A tryptophan in a loop is the landmark of this site: four side chains of the starting binder gather around it. It belongs to an AlkZ-related protein from Paenibacillus, and the sequence shown may be only one domain of that protein. The binder is a 66-residue minibinder. Every structure and every binding outcome below is computed by a model; nothing here has been measured in the lab.

Target sequence: MQNNRRAELLTLEFQRYGLLLLNENPTLPSVIGVGGDWNSLMSLIESRTVFYSKIYKNKVTYLSRELYFHLKPFRQRKLFTESERKIYDFLNEVGEAEKDEIESVLLLSKDSYNYSMDALFKSLNVTAIRRGRTINQHWSTLIWGTSDRWEENLTEENKDYSIEESTRFIYEKLKGNFSERQIKQFMYK
Starting binder sequence: SSKFEEIAKELEKIADDLEMHGVNDQQMYDVLLEFVKEQVKDPNSPLHQANVEVILELIKERFYDQ

Predicted structure:
């Protein structure tokens, strides 16, 4: 119950900024910096309010649902390397999985797993579905799945945004923290 | 081969999971230290009554070893 208020406040910060890093840093707002914590962030992932990515410089970058949907048509890929395709197809088959399951079933080394997952996180094709195993009262592991799995139960309007509408939204949301050149990189890089 | 190796594997697994969250070095260290402290207190752990300072040094080496 106490974490419900923290999640509500964190929701407003995601609406305001569009994206947050986890920790305080010199350039961008952060979950910790605005008074959130891991458990409140996990609640927002599980309610599909927040989308896990690595879109900003291969750093873990949490996106609001609305920003994710506007970035989606610019970022998502259909062509993958062999390892990326194996991961993507496996997640589609099983629905969701933790790191150990993905590595062991697909026989991936730590480096191959990390490299391929980073690429799928940057392209918004794979994301965090929910918290996994509890580590302690402050932290947990994550359960991975495709973006289609993350979207699966959303009962939102079936409104397709034009490229022009999405471009305007992305620029207006991010212009306070990013240059126009940087914003273009989120869409076209 | 040893019970200590199983603990080291668990520490590495925890560290690997946390790296995917975007934690900083202090958050990582605090989680690993908490795990070690719980092991030292557990009479069934191979680390029971072990020297926490020695274990912290091994964790610190894991952090700062490039």
């Amino acid at each position: 119950m106490q974490n419900n208020r923290r999640a509500e406040l964190l929701t407003l910060e995601f609406q305001r900024y569009g994206l947050l890093l986890l920790n305080e840093n010199p350039t961008l707002p952060s979950v910790i910096g605005v008074g959130g914590d891991w458990n409140s962030l996990m609640s927002l992932i599980e309610s599909r309010t927040v989308f896990y990515s690595k879109i900003y410089k291969n750093k873990v970058t949490y996106l609001s649902r609305e920003l994710y949907f506007h970035l989606k048509p610019f970022r998502q890929r259909k062509l993958f390397t062999e390892s990326e395709r194996k991961i993507y197809d496996f997640l589609n088959e099983v629905g969701e999985a933790e790191k150990d399951e993905i590595e062991s079933v697909l026989l991936l080394s730590k480096d191959s797993y990390n490299y391929s997952m980073d690429a799928l996180f940057k392209s918004l094709n794979v994301t965090a579905i929910r918290r996994g195993r509890t580590i302690n009262q402050h932290w947990s592991t994550l359960i991975w799945g495709t973006s289609d799995r993350w979207e699966e139960n959303l009962t939102e309007e079936n409104k397709d945004y034009s490229i022009e509408e999405s471009t305007r939204f992305i620029y207006e949301k991010l212009k306070g923290n990013f240059s126009e050149r940087q914003i273009k990189q989120f869409m076209y890089k | 081969s040893s019970k200590f190796e199983e603990i080291a594997k668990e520490l590495e697994k925890i560290a690997d999971d946390l790296e995917m969250h975007g934690v900083n070095d202090q958050q990582m260290y605090d989680v690993l230290l908490e795990f070690v402290k719980e092991q030292v207190k557990d009479p069934n752990s191979p680390l029971h009554q072990a020297n926490v300072e020695v274990i912290l040094e091994l964790i610190k080496e894991r952090f700062y070893d490039q």

The landmark is the target's Trp139. In the starting model, binder residues Leu18, Val23, Gln27 and Val31 rest against it. To one side lies a greasy patch with target residues Trp38 and Leu142; to another, a charged stretch with Lys99, Asp100, Lys110 and Arg133. Each round makes two mutations in the best design so far and asks how predicted binding responds.

Round 1. What consequence do Asp17 to Glu and His21 to Ala have for the binding of the binder to the target? Both sit in the binder's helix 1. Asp17 forms a salt bridge with Arg133 and touches Thr141. His21 lies against Trp38, Thr141 and Leu142, its side chain hydrogen-bonds to the backbone of Ser140, and its own backbone hydrogen-bonds to Tyr62.

Result: Binding is predicted to become stronger, and both mutations are carried forward. Glu17 now rests on Lys99 and Thr141 without the Arg133 salt bridge. Ala21 keeps only Trp38 and the backbone bond to Tyr62. Contacts are lost overall, so they don't explain the gain.

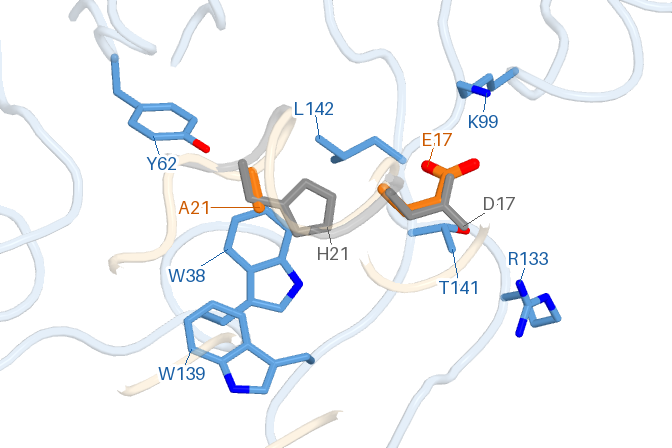
Asp17 to Glu and His21 to Ala near target residues Trp38, Lys99, Arg133 and Thr141, with the old side chains gray, the new ones orange and the target's residues blue. Here and below, any dashes link polar atoms that lie close in one sampled model; the description keeps to bonds found in a majority of the models.

Round 2. I only have budget for variants that improve binding. Does the pair Ala21 to Leu and Gln27 to Pro qualify? Ala21 touches Trp38. Gln27, in helix 2, hydrogen-bonds to Asn23 of the target and lies against Trp139.

Result: It doesn't; predicted binding drops sharply, and the best design so far stands. The model no longer places the binder with confidence, so no new contacts can be read. Proline fits poorly inside a helix, which makes Pro27 a plausible culprit, though this round can't separate the two.

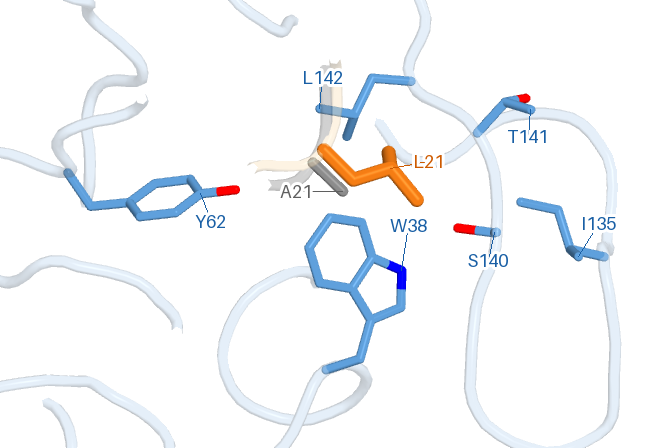
Ala21 to Leu near target residues Trp38, Tyr62, Thr141 and Leu142.

Round 3. Is the variant with Glu17 to Tyr and Asn24 to Tyr worth pursuing for binding? Glu17 rests on Lys99 and Thr141. Asn24, in the loop after helix 1, sits against the target's Asn23.

Result: No, it is predicted to bind far worse, and it is dropped. The binding pose is again uncertain. Perhaps two bulky rings crowd the surface, and Tyr17 also gives up a negative charge close to Lys99.

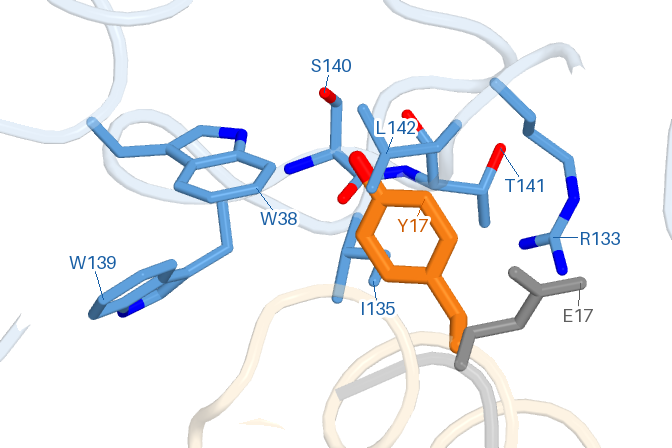
Glu17 to Tyr, laid onto the earlier design's pose, near target residues Trp38, Arg133, Trp139 and Thr141.

Round 4. Relative to the best design so far, would Glu12 to Met plus Ala21 to Leu be expected to raise or lower binding to the target? Glu12, in helix 1, has no steady contact with the target. Ala21 still touches Trp38 and bonds to Tyr62 through its backbone.

Result: Neither; predicted binding is about unchanged, so the pair is not kept. Met12 still touches nothing steadily. Leu21 keeps Ala21's contacts and adds Trp139 and Leu142, while Glu17 regains a salt bridge with Arg133 and Val31 loses Trp139. These shifts may offset one another. Leu21 appears tolerable here, which casts more suspicion on Pro27 in round 2.

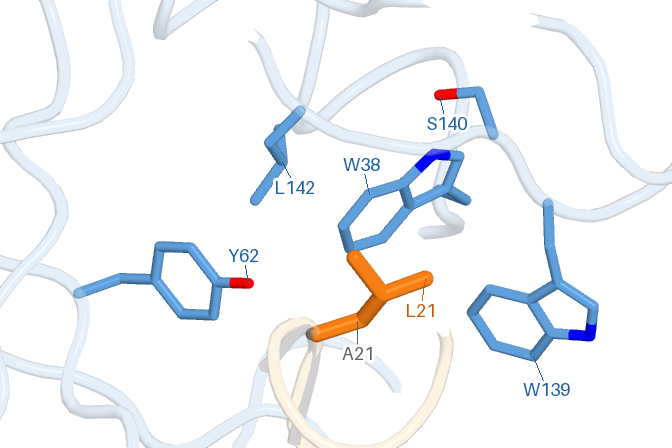
Ala21 to Leu near target residues Trp38, Tyr62, Trp139 and Leu142.

Round 5. Do Leu18 to Ile and Gln27 to Phe strengthen or weaken the complex with the target? Leu18, in helix 1, lies against Ile135 and Trp139. Gln27 bonds to Asn23 and touches Trp139.

Result: They weaken it by a wide margin in the prediction, and the mutations are discarded. No reliable pose remains to inspect. Phe27 is larger than glutamine and its side chain can't hydrogen-bond to Asn23, a possible reason, but the change at Leu18 may contribute.

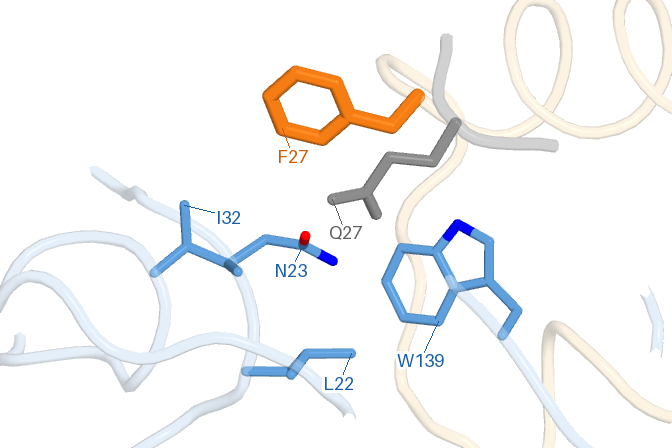
Gln27 to Phe near target residues Leu22, Asn23, Ile32 and Trp139.

Round 6. What consequence do Glu17 to Asn and Val23 to Ser have for the binding of the binder to the target? Glu17 touches Lys99 and Thr141. Val23, in the loop after helix 1, rests on Trp139.

Result: Binding is predicted to become much weaker, so the best design so far is unchanged. The model can't settle on a pose. Asn17 lacks glutamate's charge, and Ser23 offers Trp139 a smaller, more polar partner; either loss could matter.

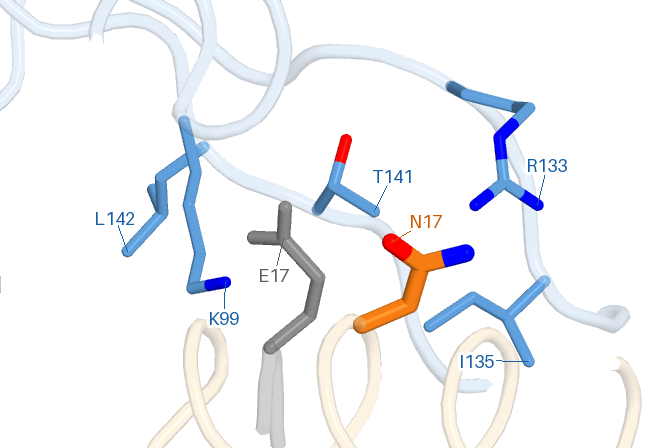
Glu17 to Asn, laid onto the earlier design's pose, near target residues Lys99, Arg133, Ile135 and Thr141.

Round 7. I only have budget for variants that improve binding. Does the pair Leu18 to Asn and Glu34 to Tyr qualify? Leu18 touches Ile135 and Trp139. Glu34, in helix 2, hydrogen-bonds to Asn136.

Result: It doesn't; predicted binding falls steeply, and neither mutation is retained. The pose is too uncertain to list contacts. A likely factor is Asn18, a polar side chain where a greasy one had met Ile135 and Trp139, but Tyr34 isn't ruled out.

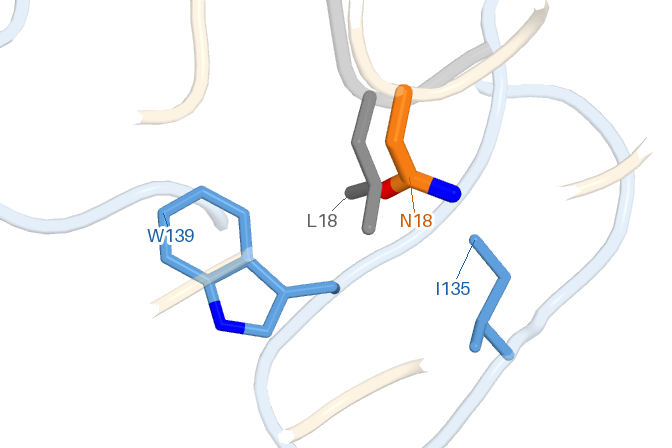
Leu18 to Asn near target residues Ile135 and Trp139.

Round 8. Is the variant with Lys3 to Arg and Lys41 to Pro worth pursuing for binding? Lys3 is near the start of helix 1 and Lys41 is in a loop after helix 2. Neither has a steady contact with the target.

Result: Yes, it is predicted to bind better, and it becomes the best design so far. Arg3 and Pro41 don't touch the target steadily either, so direct contacts don't explain the improvement.

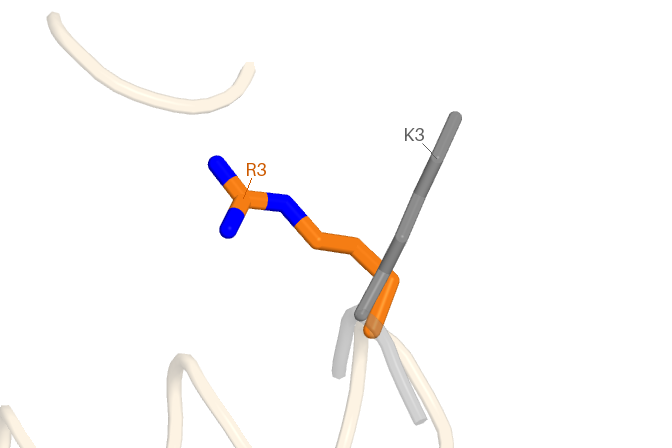
Lys3 to Arg, with no target residue close enough to be drawn.

Round 9. Relative to the best design so far, would Glu17 to Ser plus Asn24 to Leu be expected to raise or lower binding to the target? In the current model Glu17 touches Thr141 and lies near Asp100, which carries the same charge. Asn24 sits against the target's Asn23.

Result: Lower it, most likely, and by a lot; the pair is rejected. No trustworthy pose emerges. Ser17 removes the unfavorable pairing with Asp100, yet also the negative charge in a region holding Lys99 and Arg133. Leu24 puts a greasy side chain beside polar Asn23. Either might be to blame.

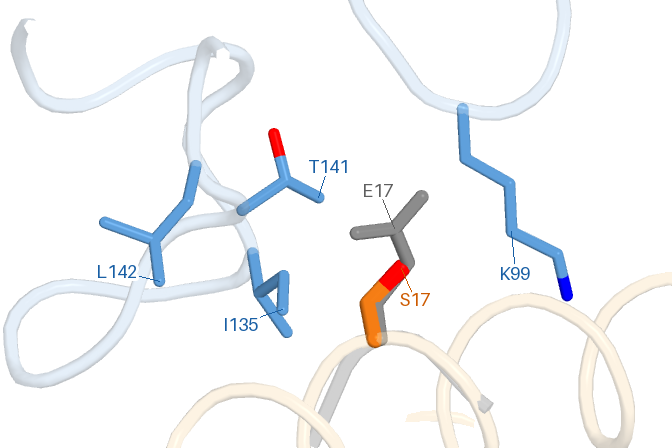
Glu17 to Ser near target residues Lys99, Ile135, Thr141 and Leu142.

Round 10. Do Ala21 to Glu and Arg62 to Ser strengthen or weaken the complex with the target? Ala21 touches Trp38 and bonds to Tyr62 through its backbone. Arg62, in helix 3, lies near Lys110, another positive charge.

Result: They weaken it greatly in the prediction, and the best design so far stays put. Glu21 keeps Ala21's contacts and adds Leu142; Ser62 has no steady contact. Asp16 loses its salt bridge with Lys99, while Asn24 gains a hydrogen bond to Asn23. A charged side chain against greasy Trp38 and Leu142 is a plausible cost.

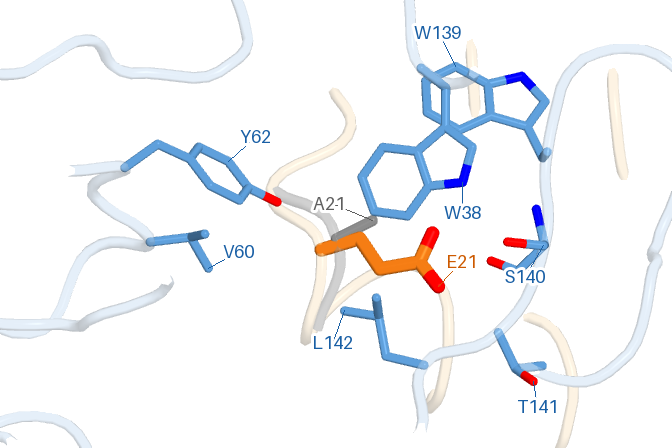
Ala21 to Glu near target residues Trp38, Tyr62, Trp139 and Leu142.

Round 11. What consequence do Met20 to Tyr and Glu34 to Gly have for the binding of the binder to the target? Met20, in helix 1, touches Phe121 and Trp144, and its backbone hydrogen-bonds to Tyr52. Glu34 bonds to Asn136.

Result: Little or none; predicted binding is about the same, and the mutations are not adopted. Tyr20 keeps all of Met20's contacts, adds Tyr113 and hydrogen-bonds to Asn114. Gly34 has no side chain to reach Asn136. The gain at one position may balance the loss at the other.

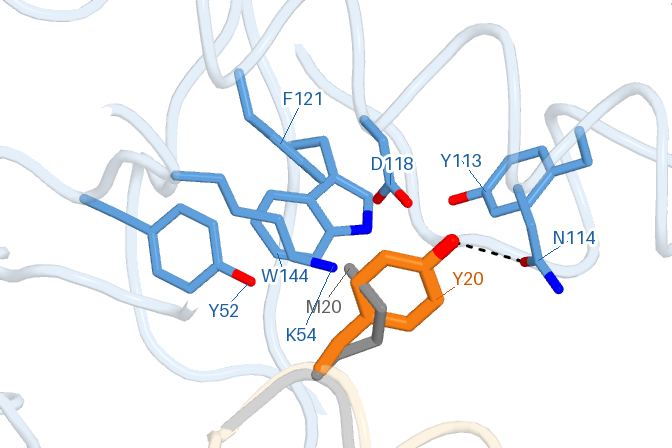
Met20 to Tyr near target residues Tyr52, Tyr113, Asn114, Phe121 and Trp144.

Round 12. I only have budget for variants that improve binding. Does the pair Ala21 to Val and Val23 to Glu qualify? Ala21 touches Trp38, and Val23 rests on Trp139.

Result: It doesn't; predicted binding goes far down, and the pair is set aside. Val21 keeps Ala21's contacts. Glu23 loses Trp139 and only grazes Leu22 and Asn23; Val31 leaves Trp139 too, and Asp16 loses Lys99. Swapping a greasy side chain for a charged one beside Trp139 is the likelier problem.

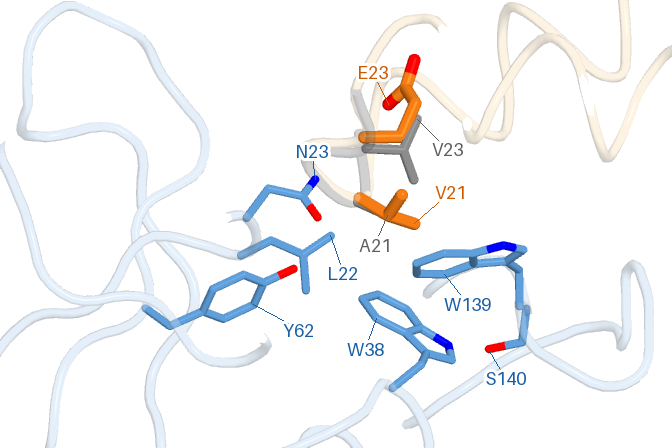
Ala21 to Val and Val23 to Glu near target residues Leu22, Asn23, Trp38 and Trp139.

Round 13. Is the variant with Asp16 to Gln and Glu34 to Leu worth pursuing for binding? Asp16, in helix 1, forms salt bridges with Lys99 and Lys110. Glu34 hydrogen-bonds to Asn136.

Result: No, it is predicted to bind worse, and it goes no further. Gln16 keeps a hydrogen bond to Lys99 but loses Lys110, and Leu34 makes only slight contact with Asn136. Losing the negative charge between two lysines probably hurts, though Leu34 may share the blame.

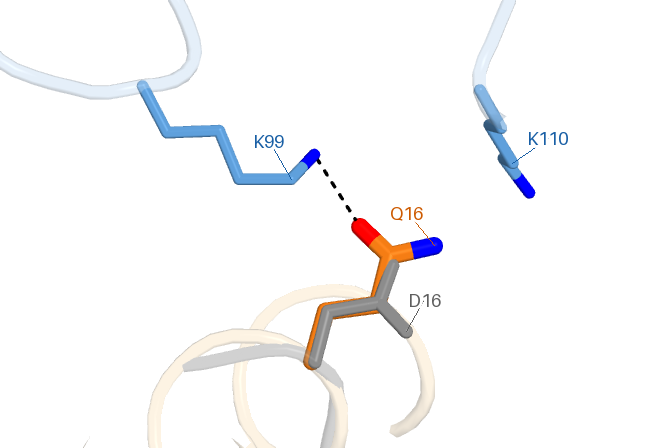
Asp16 to Gln near target residues Lys99 and Lys110.

Round 14. Relative to the best design so far, would Gly22 to Trp plus Arg62 to Trp be expected to raise or lower binding to the target? Gly22, in the loop after helix 1, hydrogen-bonds to Asn23 through its backbone. Arg62 lies near Lys110.

Result: Lower it, most likely, and severely; the previous best is kept. The model finds no dependable pose. Replacing the smallest residue with the largest, right where the backbone meets the target, may cause a clash, but Trp62 can't be excluded.

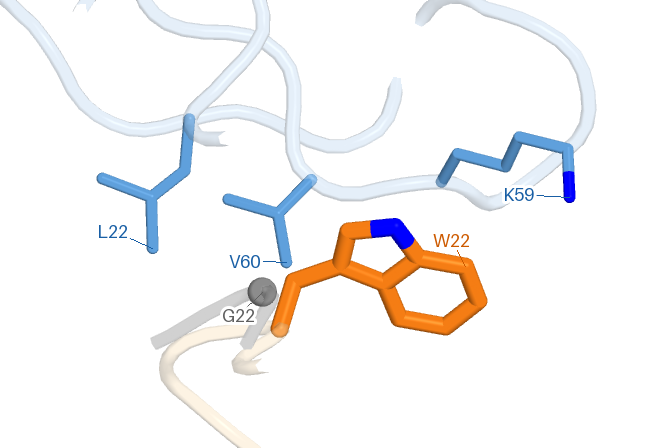
Gly22 to Trp near target residues Leu22, Lys59 and Val60.

Round 15. Do Glu17 to Ser and Val23 to Ile strengthen or weaken the complex with the target? Glu17 touches Thr141 and lies near Asp100. Val23 rests on Trp139.

Result: They weaken it markedly in the prediction, and neither is carried forward. Yet Ser17 still touches Thr141, and Ile23 keeps Trp139 and adds Leu22. The contacts don't explain so large a drop. The lost charge at position 17 is one suspect.

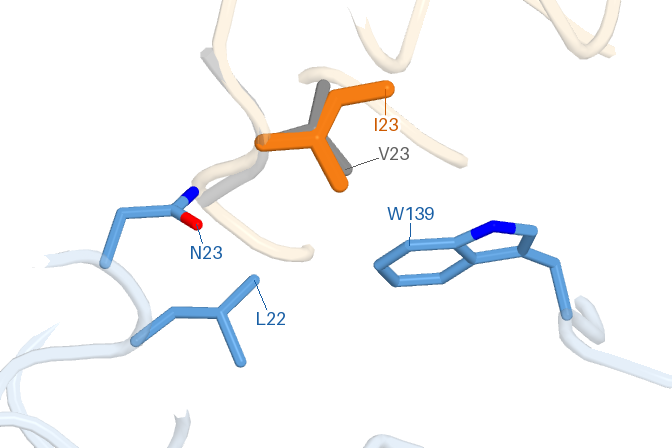
Val23 to Ile near target residues Leu22, Asn23 and Trp139.

The best design overall is therefore the one from round 8, carrying Lys3 to Arg, Asp17 to Glu, His21 to Ala and Lys41 to Pro. It is predicted to bind far better than the start.

Final binder sequence: SSRFEEIAKELEKIADELEMAGVNDQQMYDVLLEFVKEQVPDPNSPLHQANVEVILELIKERFYDQ

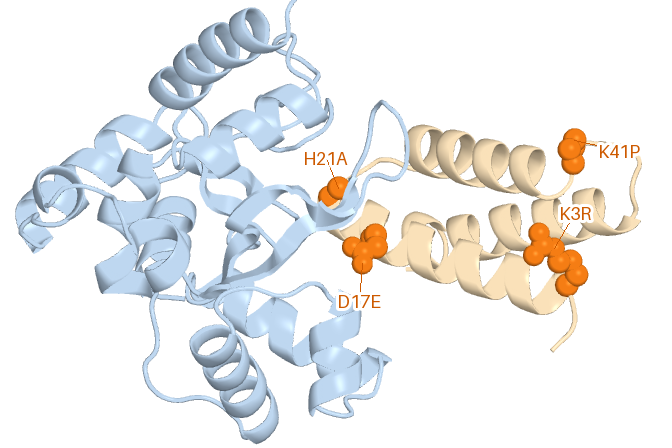
The whole final complex, with the target pale blue, the binder pale orange and the side chains that differ from the start shown as orange spheres.

What does this target want from a binder? The predictions favor greasy side chains around Trp139: leucine at 18 and valine at 23. Every replacement tried at either position sat in a losing pair, even the gentle swaps to isoleucine. Glutamine at 27, which also reaches Asn23, looks worth keeping; proline and phenylalanine there both came with large losses.

Facing the lysines, keep an acid at 16. An acid at 17 also looks wise, since tyrosine, asparagine and serine all appeared in failing pairs. Against Trp38, position 21 accepts alanine or leucine, while glutamate is best avoided. At 20, methionine and tyrosine both seem to suit the aromatic pocket of Phe121 and Trp144. Keep glycine at 22 and asparagine at 24, where bulkier replacements accompanied steep drops. Glu34 looks less critical, since glycine there came with no net loss alongside Tyr20.

Because the mutations came in pairs, most of these lessons are leads rather than proofs. Round 8 adds a last caution: residues that never touch the target can still shift the prediction.